The target is an archaeal DUF424 domain-containing protein, or possibly one domain of it. Its binding site is made mostly of strands, with neighbouring loops and helices, and the binder is a nanobody.

Target: MWSEVTYKGQVRLADMYYSRSIQYQGSLMINICDAELIGSRIREGNLEVEISKDYFHERIGEEDAIALLRSCSIANLVGKRIVAKALEMRLASPHSVRYINGVPFLMLFKFVHTY

Starting nanobody: QVQLQESGGGLVMTGGSLRLSCAVSGRTDNIVLVAWFRQAPGKEREFVSGMNWDDGKLYSADSVKDRFTISRDKTKNTVYLQMNSLKPEDTAVYYCAAIVQPFSGGKLKFFTHIYWGQGTQVTVSS

The predicted pose of the binder on its target:
């Protein structure tokens, strides 16, 4: 759905993401979600997923999100837009996407550099 | 927490084979991936091969993809690395690692933790 709505920054908000980056044991680990998902609670069976600022605290644009996808060792991606971006970049196959109550989740493993 | 114990390393001639084992114990319900890494003297630790814990999808570094095969025995919670056609450049300490996404009180946590084994030495002689 790419009917662009350019009005008072609505398009810029729809192009935004929230992220968290952590260097852990020599590996860059990131979380990225579509900006509109922040604060959501997603439930399926006994599983509850909260898209909280504890895990997705820095608001970033698309260029920065793409840079993180290129540099990460491991990523947790949540949402239609960021998952589609990762698939477009051929970082995973569509078969690796899990849907939890209609929301796409994708965990990426890009061969880690560790000590 | 997860505990990993490697075994099966040793000395082998060029062209030979070895099978490494990684016994996985402790809390295994949060494991996403189990993988082998190696570290040669004077070099950084590098990825060798891995397996997604849930669906069995396999990953291999290009340098070993035709010679090394990762597999799992679910009844023993053991992951294997079959190494064939060994070369001197395969000489390294091989580490088993578990990549874990913690899960607490029915809630998914967006942290990733890596547990490492102690390592097992593989030496390939001419």
């Amino acid at each position: 759905m790419w009917s662009e709505v350019t009005y008072k920054g609505q398009v810029r908000l729809a192009d935004m993401y929230y992220s968290r980056s952590i260097q852990y044991q020599g590996s860059l680990m990131i979380n990225i979600c579509d900006a509109e998902l922040i604060g959501s609670r997603i439930r399926e069976g006994n599983l509850e997923v909260e898209i909280s600022k504890d895990y997705f605290h820095e608001r970033i644009g698309e260029e920065d999100a793409i840079a993180l996808l290129r540099s990460c060792s491991i990523a947790n991606l949540v949402g239609k837009r960021i998952v589609a971006k990762a698939l477009e970049m051929r970082l995973a196959s569509p078969h690796s996407v899990r849907y939890i109550n209609g929301v796409p989740f994708l965990m990426l493993f890009k061969f880690v550099h560790t000590y | 927490q997860v505990q990993l114990q490697e075994s099966g390393g040793g000395l082998v001639m060029t062209g030979g084979s070895l099978r490494l084992s990684c016994a996985v114990s402790g809390r295994t319900d949060n494991i996403v991936l189990v993988a082998w890494f190696r570290q040669a003297p004077g070099k950084e630790r590098e990825f060798v091969s891995g397996m997604n814990w849930d669906d069995g999808k396999l990953y291999s570094a290009d340098s070993v993809k035709d010679r090394f095969t990762i597999s799992r025995d679910k009844t023993k919670n053991t992951v294997y690395l079959q190494m064939n056609s060994l070369k001197p450049e395969d000489t390294a300490v091989y580490y088993c690692a578990a990549i874990v996404q913690p899960f607490s009180g029915g809630k998914l946590k967006f942290f990733t933790h890596i547990y490492w084994g102690q390592g097992t030495q593989v030496t390939v002689s001419s």

All structures and binding outcomes here are computed, not measured. Numbering is sequential along each chain, rather than following an antibody scheme. Each trial makes its changes to the running best, initially the starting nanobody.

## Trial 1: I99S and L108R

With these two CDR3 changes, predicted affinity falls. Beforehand, binder I99 rests on target I74 and F109, while binder L108 lies against target V49 and forms a backbone hydrogen bond with target E48. The variant has no reliable pose, so its contacts are unknown. Putting polar side chains against hydrophobic partners is a plausible cause.

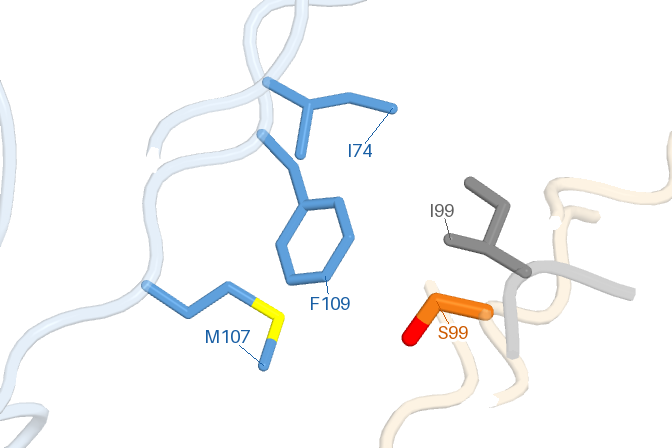
I99S near target I74, M107 and F109, with the old side chain gray, the new one orange and target residues blue. Throughout, dashed lines are the polar contacts of just the one model drawn; the description keeps to bonds found in a majority of the models.

## Trial 2: N52Y and H113K

The modelled interaction gains strength, and this variant becomes the running best. In CDR2, asparagine only grazes target F109, whereas tyrosine lays its ring against it. In CDR3, lysine gives up histidine's hydrogen bond and most of its contact with target Y24. Binder I99 also leaves target I74. The new aromatic contact may outweigh these losses, though neither change is tested alone.

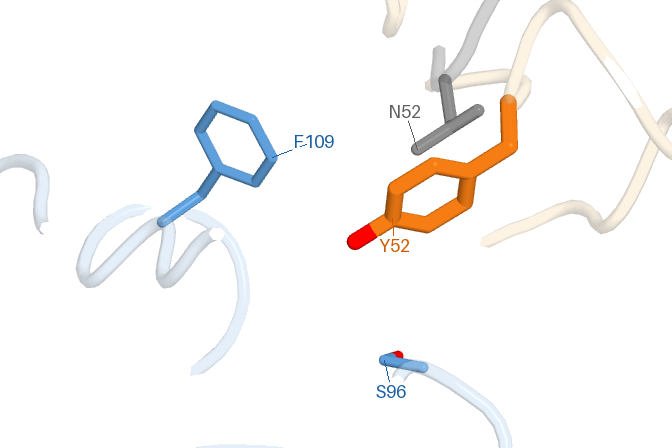
N52Y beside target S96 and F109.

## Trial 3: L33I and F110V

Predicted binding is weaker. Binder F110, in CDR3, nestles among target V49, I51, Y55, F56, N76, V78 and F105. Valine keeps the backbone hydrogen bond to target N31 but reaches only F56 of that group, probably leaving the pocket underfilled. In CDR1, isoleucine retains leucine's contact with target F109 but loses target F111.

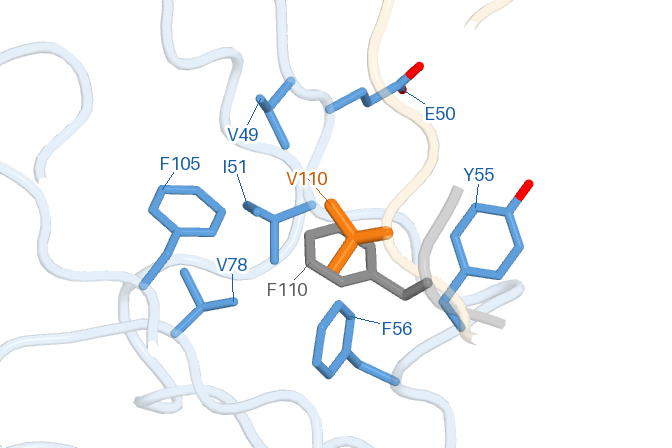
F110V among target V49, I51, Y55, F56, V78 and F105.

## Trial 4: K57R and T112I

These changes seem to enhance modelled affinity, and both are carried forward. In CDR2, lysine only brushes target S93 and H95, while the longer arginine leans on H95 and hydrogen-bonds to target S96. In CDR3, isoleucine keeps threonine's contacts with target M29, I74 and M107 but cannot hydrogen-bond to target N76. Arginine's added contacts offer the likelier explanation.

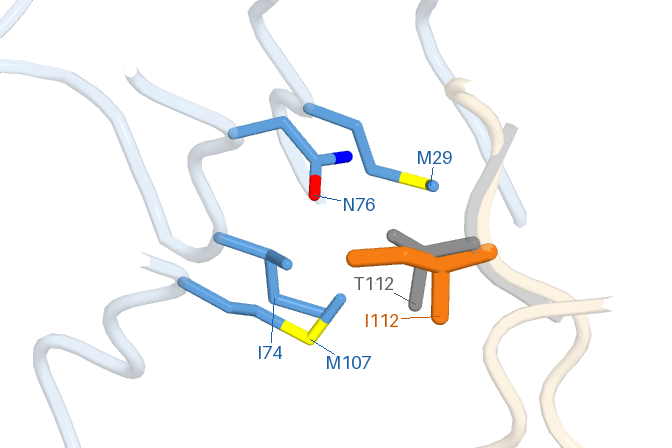
T112I near target M29, I74, N76 and M107.

## Trial 5: I99T and I112L

For this variant, predicted affinity falls sharply. In the running best, binder I99 touches target F109 and F111, and binder I112 touches target M29, I74 and M107. No dependable pose emerges after the changes. Threonine offers less hydrophobic surface and leucine branches differently, so either could disturb the fit.

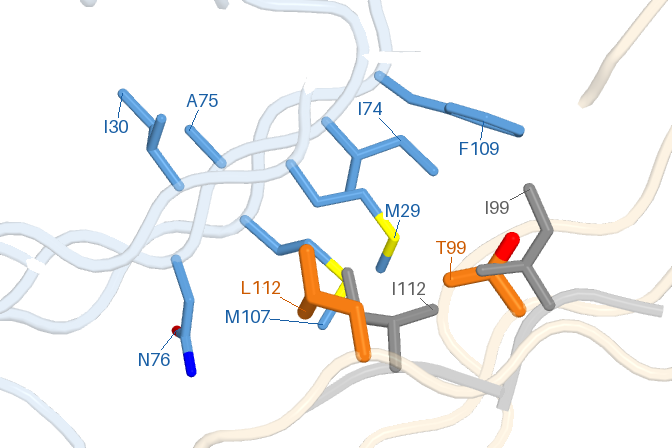
I112L and I99T near target M29, I74, N76, M107 and F109.

## Trial 6: L108S and F110L

The modelled interaction loses much of its strength, and the variant cannot be placed with confidence. Serine removes most of the side chain that meets target V49, and leucine replaces the ring in the pocket around target F56. Shrinking two nearby hydrophobic residues may leave CDR3 poorly anchored.

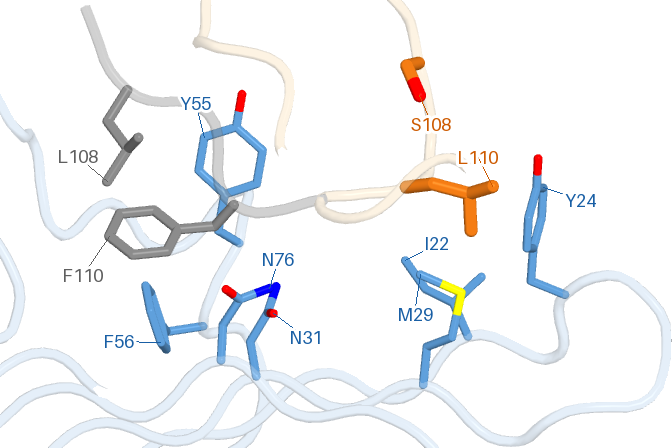
F110L and L108S, laid onto the earlier design's pose, near target Y24, M29, N31, Y55 and F56.

## Trial 7: F111K and I112T

Predicted binding is stronger, making this the running best. Lysine lies against target Y55 as phenylalanine did, presumably through its hydrocarbon stem. Restoring threonine at binder position 112 recovers the hydrogen bond to target N76 at the expense of contact with target I74. Binder I99 and I114 now reach I74, and binder L108 reaches target F105, suggesting that the loop settles more snugly.

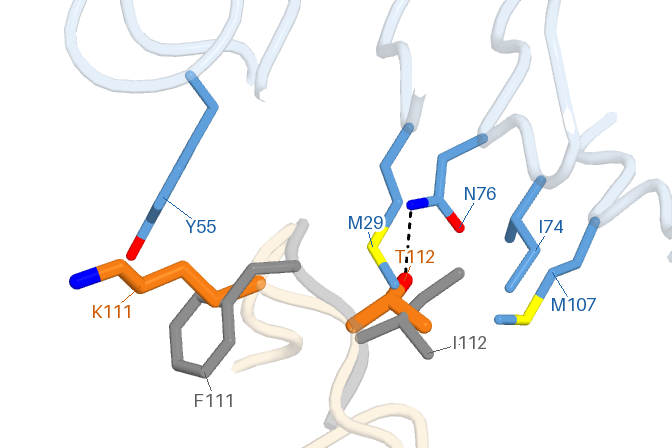
I112T and F111K near target M29, Y55, I74, N76 and M107.

## Trial 8: L33F and I99V

This pair seems to diminish predicted affinity. Both original binder residues touch target F111, and neither replacement does, although both still meet target F109. Binder Y59 also loses target H113. Valine may be too short, and phenylalanine may be the wrong shape despite its extra bulk.

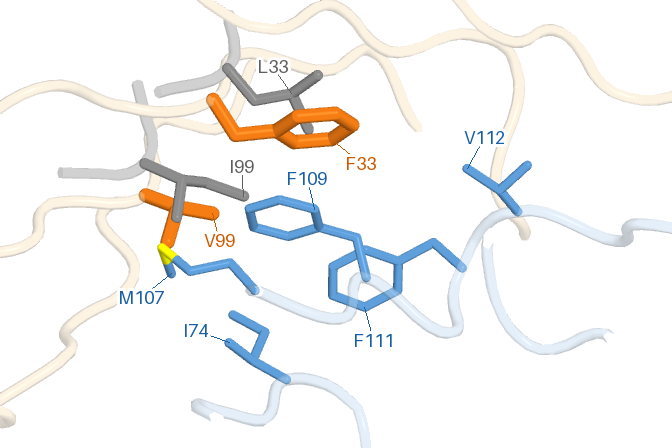
I99V and L33F near target I74, F109, F111 and V112.

## Trial 9: R57Q and K109S

Computed affinity falls relative to the running best. Glutamine makes no lasting target contact, giving up arginine's hold on target H95 and S96. Serine, like the CDR3 lysine it replaces, only skims target Y55, and binder L108 loses target F105. The missing arginine contacts are the most evident cost.

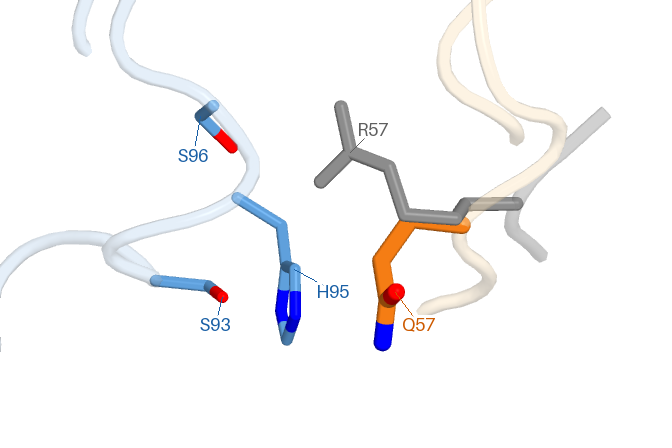
R57Q near target S93, H95 and S96.

## Trial 10: Y52T and Q101T

The predicted interaction loses considerable strength. Threonine at binder position 52 no longer reaches target F109. In CDR3, binder Q101 hydrogen-bonds to target N76 and rests on target M107, but threonine loses the bond and scarcely meets M107. Both replacements appear too short to bridge to their partners.

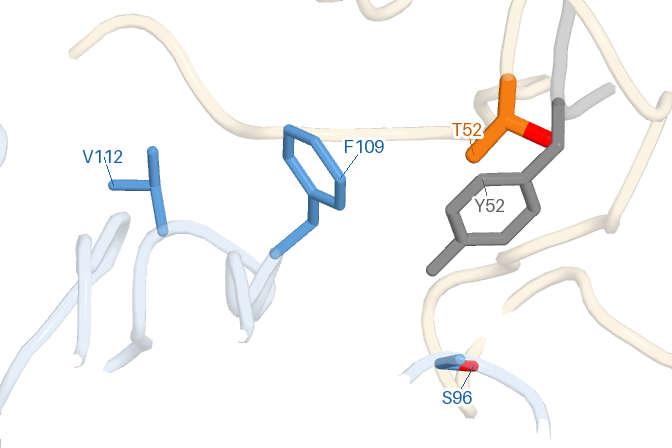
Y52T near target S96, F109 and V112.

## Trial 11: V100T and K109L

Predicted binding is about the same, and the running best is kept. Binder V100, in CDR3, has no persistent target contact, and threonine merely grazes target M107. Leucine touches target Y55 as lightly as lysine does. These positions probably tolerate the changes because they contribute little to the interface.

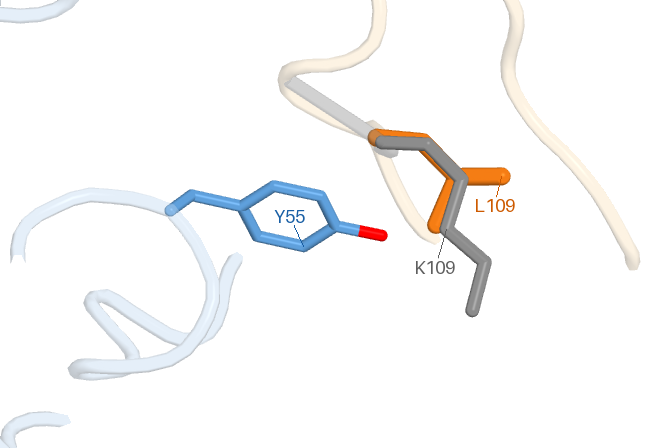
K109L beside target Y55.

## Trial 12: L33F and I114L

Together these seem to diminish modelled affinity. Phenylalanine this time keeps target F109 and F111 and adds V112. In CDR3, binder I114 contacts target Y24, M29 and I74 and makes a backbone hydrogen bond to Y24, while leucine retains only the packing against Y24. Isoleucine's branching may suit this surface better, though L33F could share responsibility.

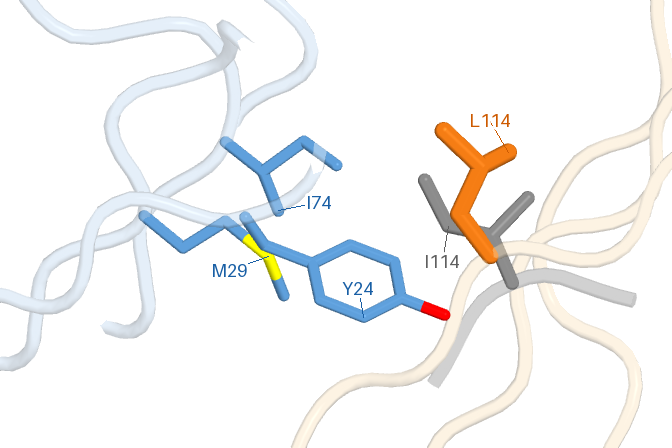
I114L near target Y24, M29 and I74.

## Trial 13: F110Y and T112V

Predicted affinity drops steeply. Tyrosine keeps most of phenylalanine's contacts but loses target I51, and its hydroxyl may be costly to bury in a hydrophobic pocket. Valine trades threonine's hydrogen bond to target N76 for contact with target I74, from which binder I99 and I114 withdraw. Isoleucine also lacked that bond in trial 4, so its loss alone is an unlikely explanation.

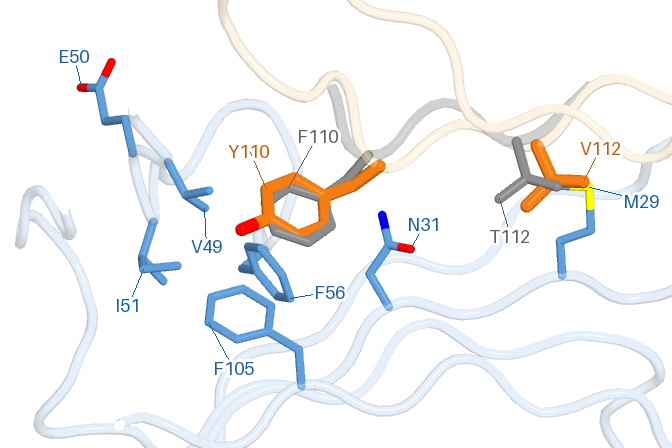
F110Y and T112V near target M29, N31, V49, I51, F56 and F105.

## Trial 14: Y52K and G106K

The computed interaction loses strength. Lysine at binder position 52 fails to maintain tyrosine's contact with target F109. In CDR3, the other lysine preserves glycine's backbone hydrogen bond with target E48 and adds contact with target N46, while binder Q101 loses target M107. The added contact apparently does not compensate.

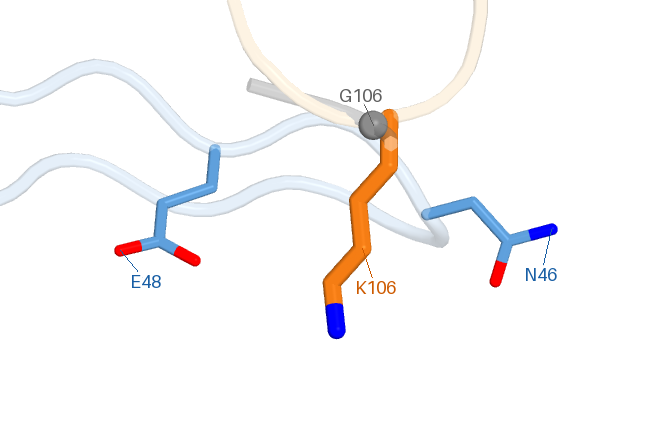
G106K beside target N46 and E48.

## Trial 15: I99T and F110W

Predicted binding is much weaker. Threonine keeps target F109 but loses target I74 and F111. Tryptophan retains all of phenylalanine's partners and adds a hydrogen bond to the backbone of target E50, yet binder Q101 loses its bond to target N76. The larger ring may displace the loop, or I99T may account for the decline.

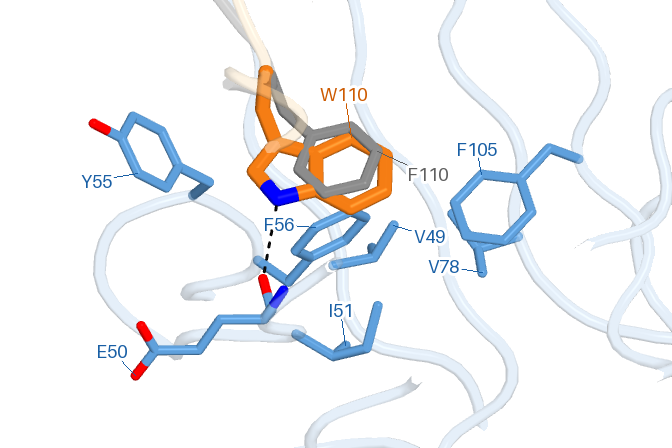
F110W among target V49, E50, I51, Y55, F56, V78 and F105.

## The resulting design

The overall best comes from trial 7 and carries N52Y, K57R, F111K and H113K, with T112 restored. It is predicted to bind far better than the starting nanobody, with moderate confidence in the modelled interface.

Final nanobody: QVQLQESGGGLVMTGGSLRLSCAVSGRTDNIVLVAWFRQAPGKEREFVSGMYWDDGRLYSADSVKDRFTISRDKTKNTVYLQMNSLKPEDTAVYYCAAIVQPFSGGKLKFKTKIYWGQGTQVTVSS

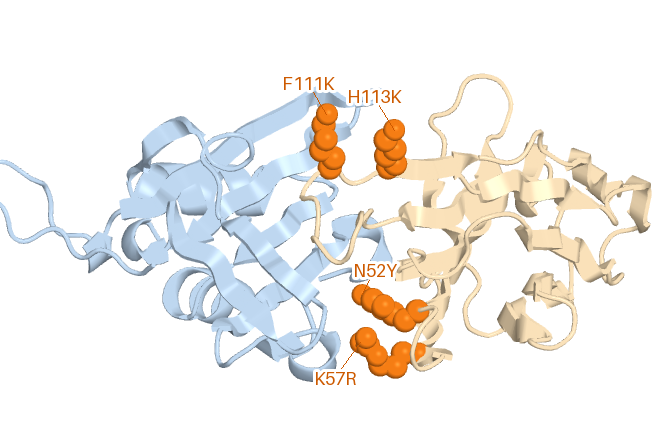
The final complex, with the target pale blue, the binder pale orange and side chains that differ from the start shown as orange spheres.

## What this target wants

Because changes come in pairs, individual preferences remain inferences. The predictions favor phenylalanine at binder position 110, in the pocket lined by target V49, I51, Y55, F56, V78 and F105. Every variant with a smaller, larger or more polar residue there fares worse. They also favor binder L33, Y52 and I99 around target F109, and binder I114 against target Y24, M29 and I74.

For polar contacts, the predictions favor binder R57 reaching target H95 and S96, and binder Q101 reaching target N76. Binder T112 also bonds to N76, although isoleucine appears workable there. Binder G106 and L108 pair with the backbone of target E48, with L108 adding hydrophobic contact. Binder positions 100 and 109 look more permissive.

The predictions argue against shortening the side chains that carry the interface, putting polar groups on its hydrophobic patches, or assuming that a similar hydrophobic residue will fit equally well.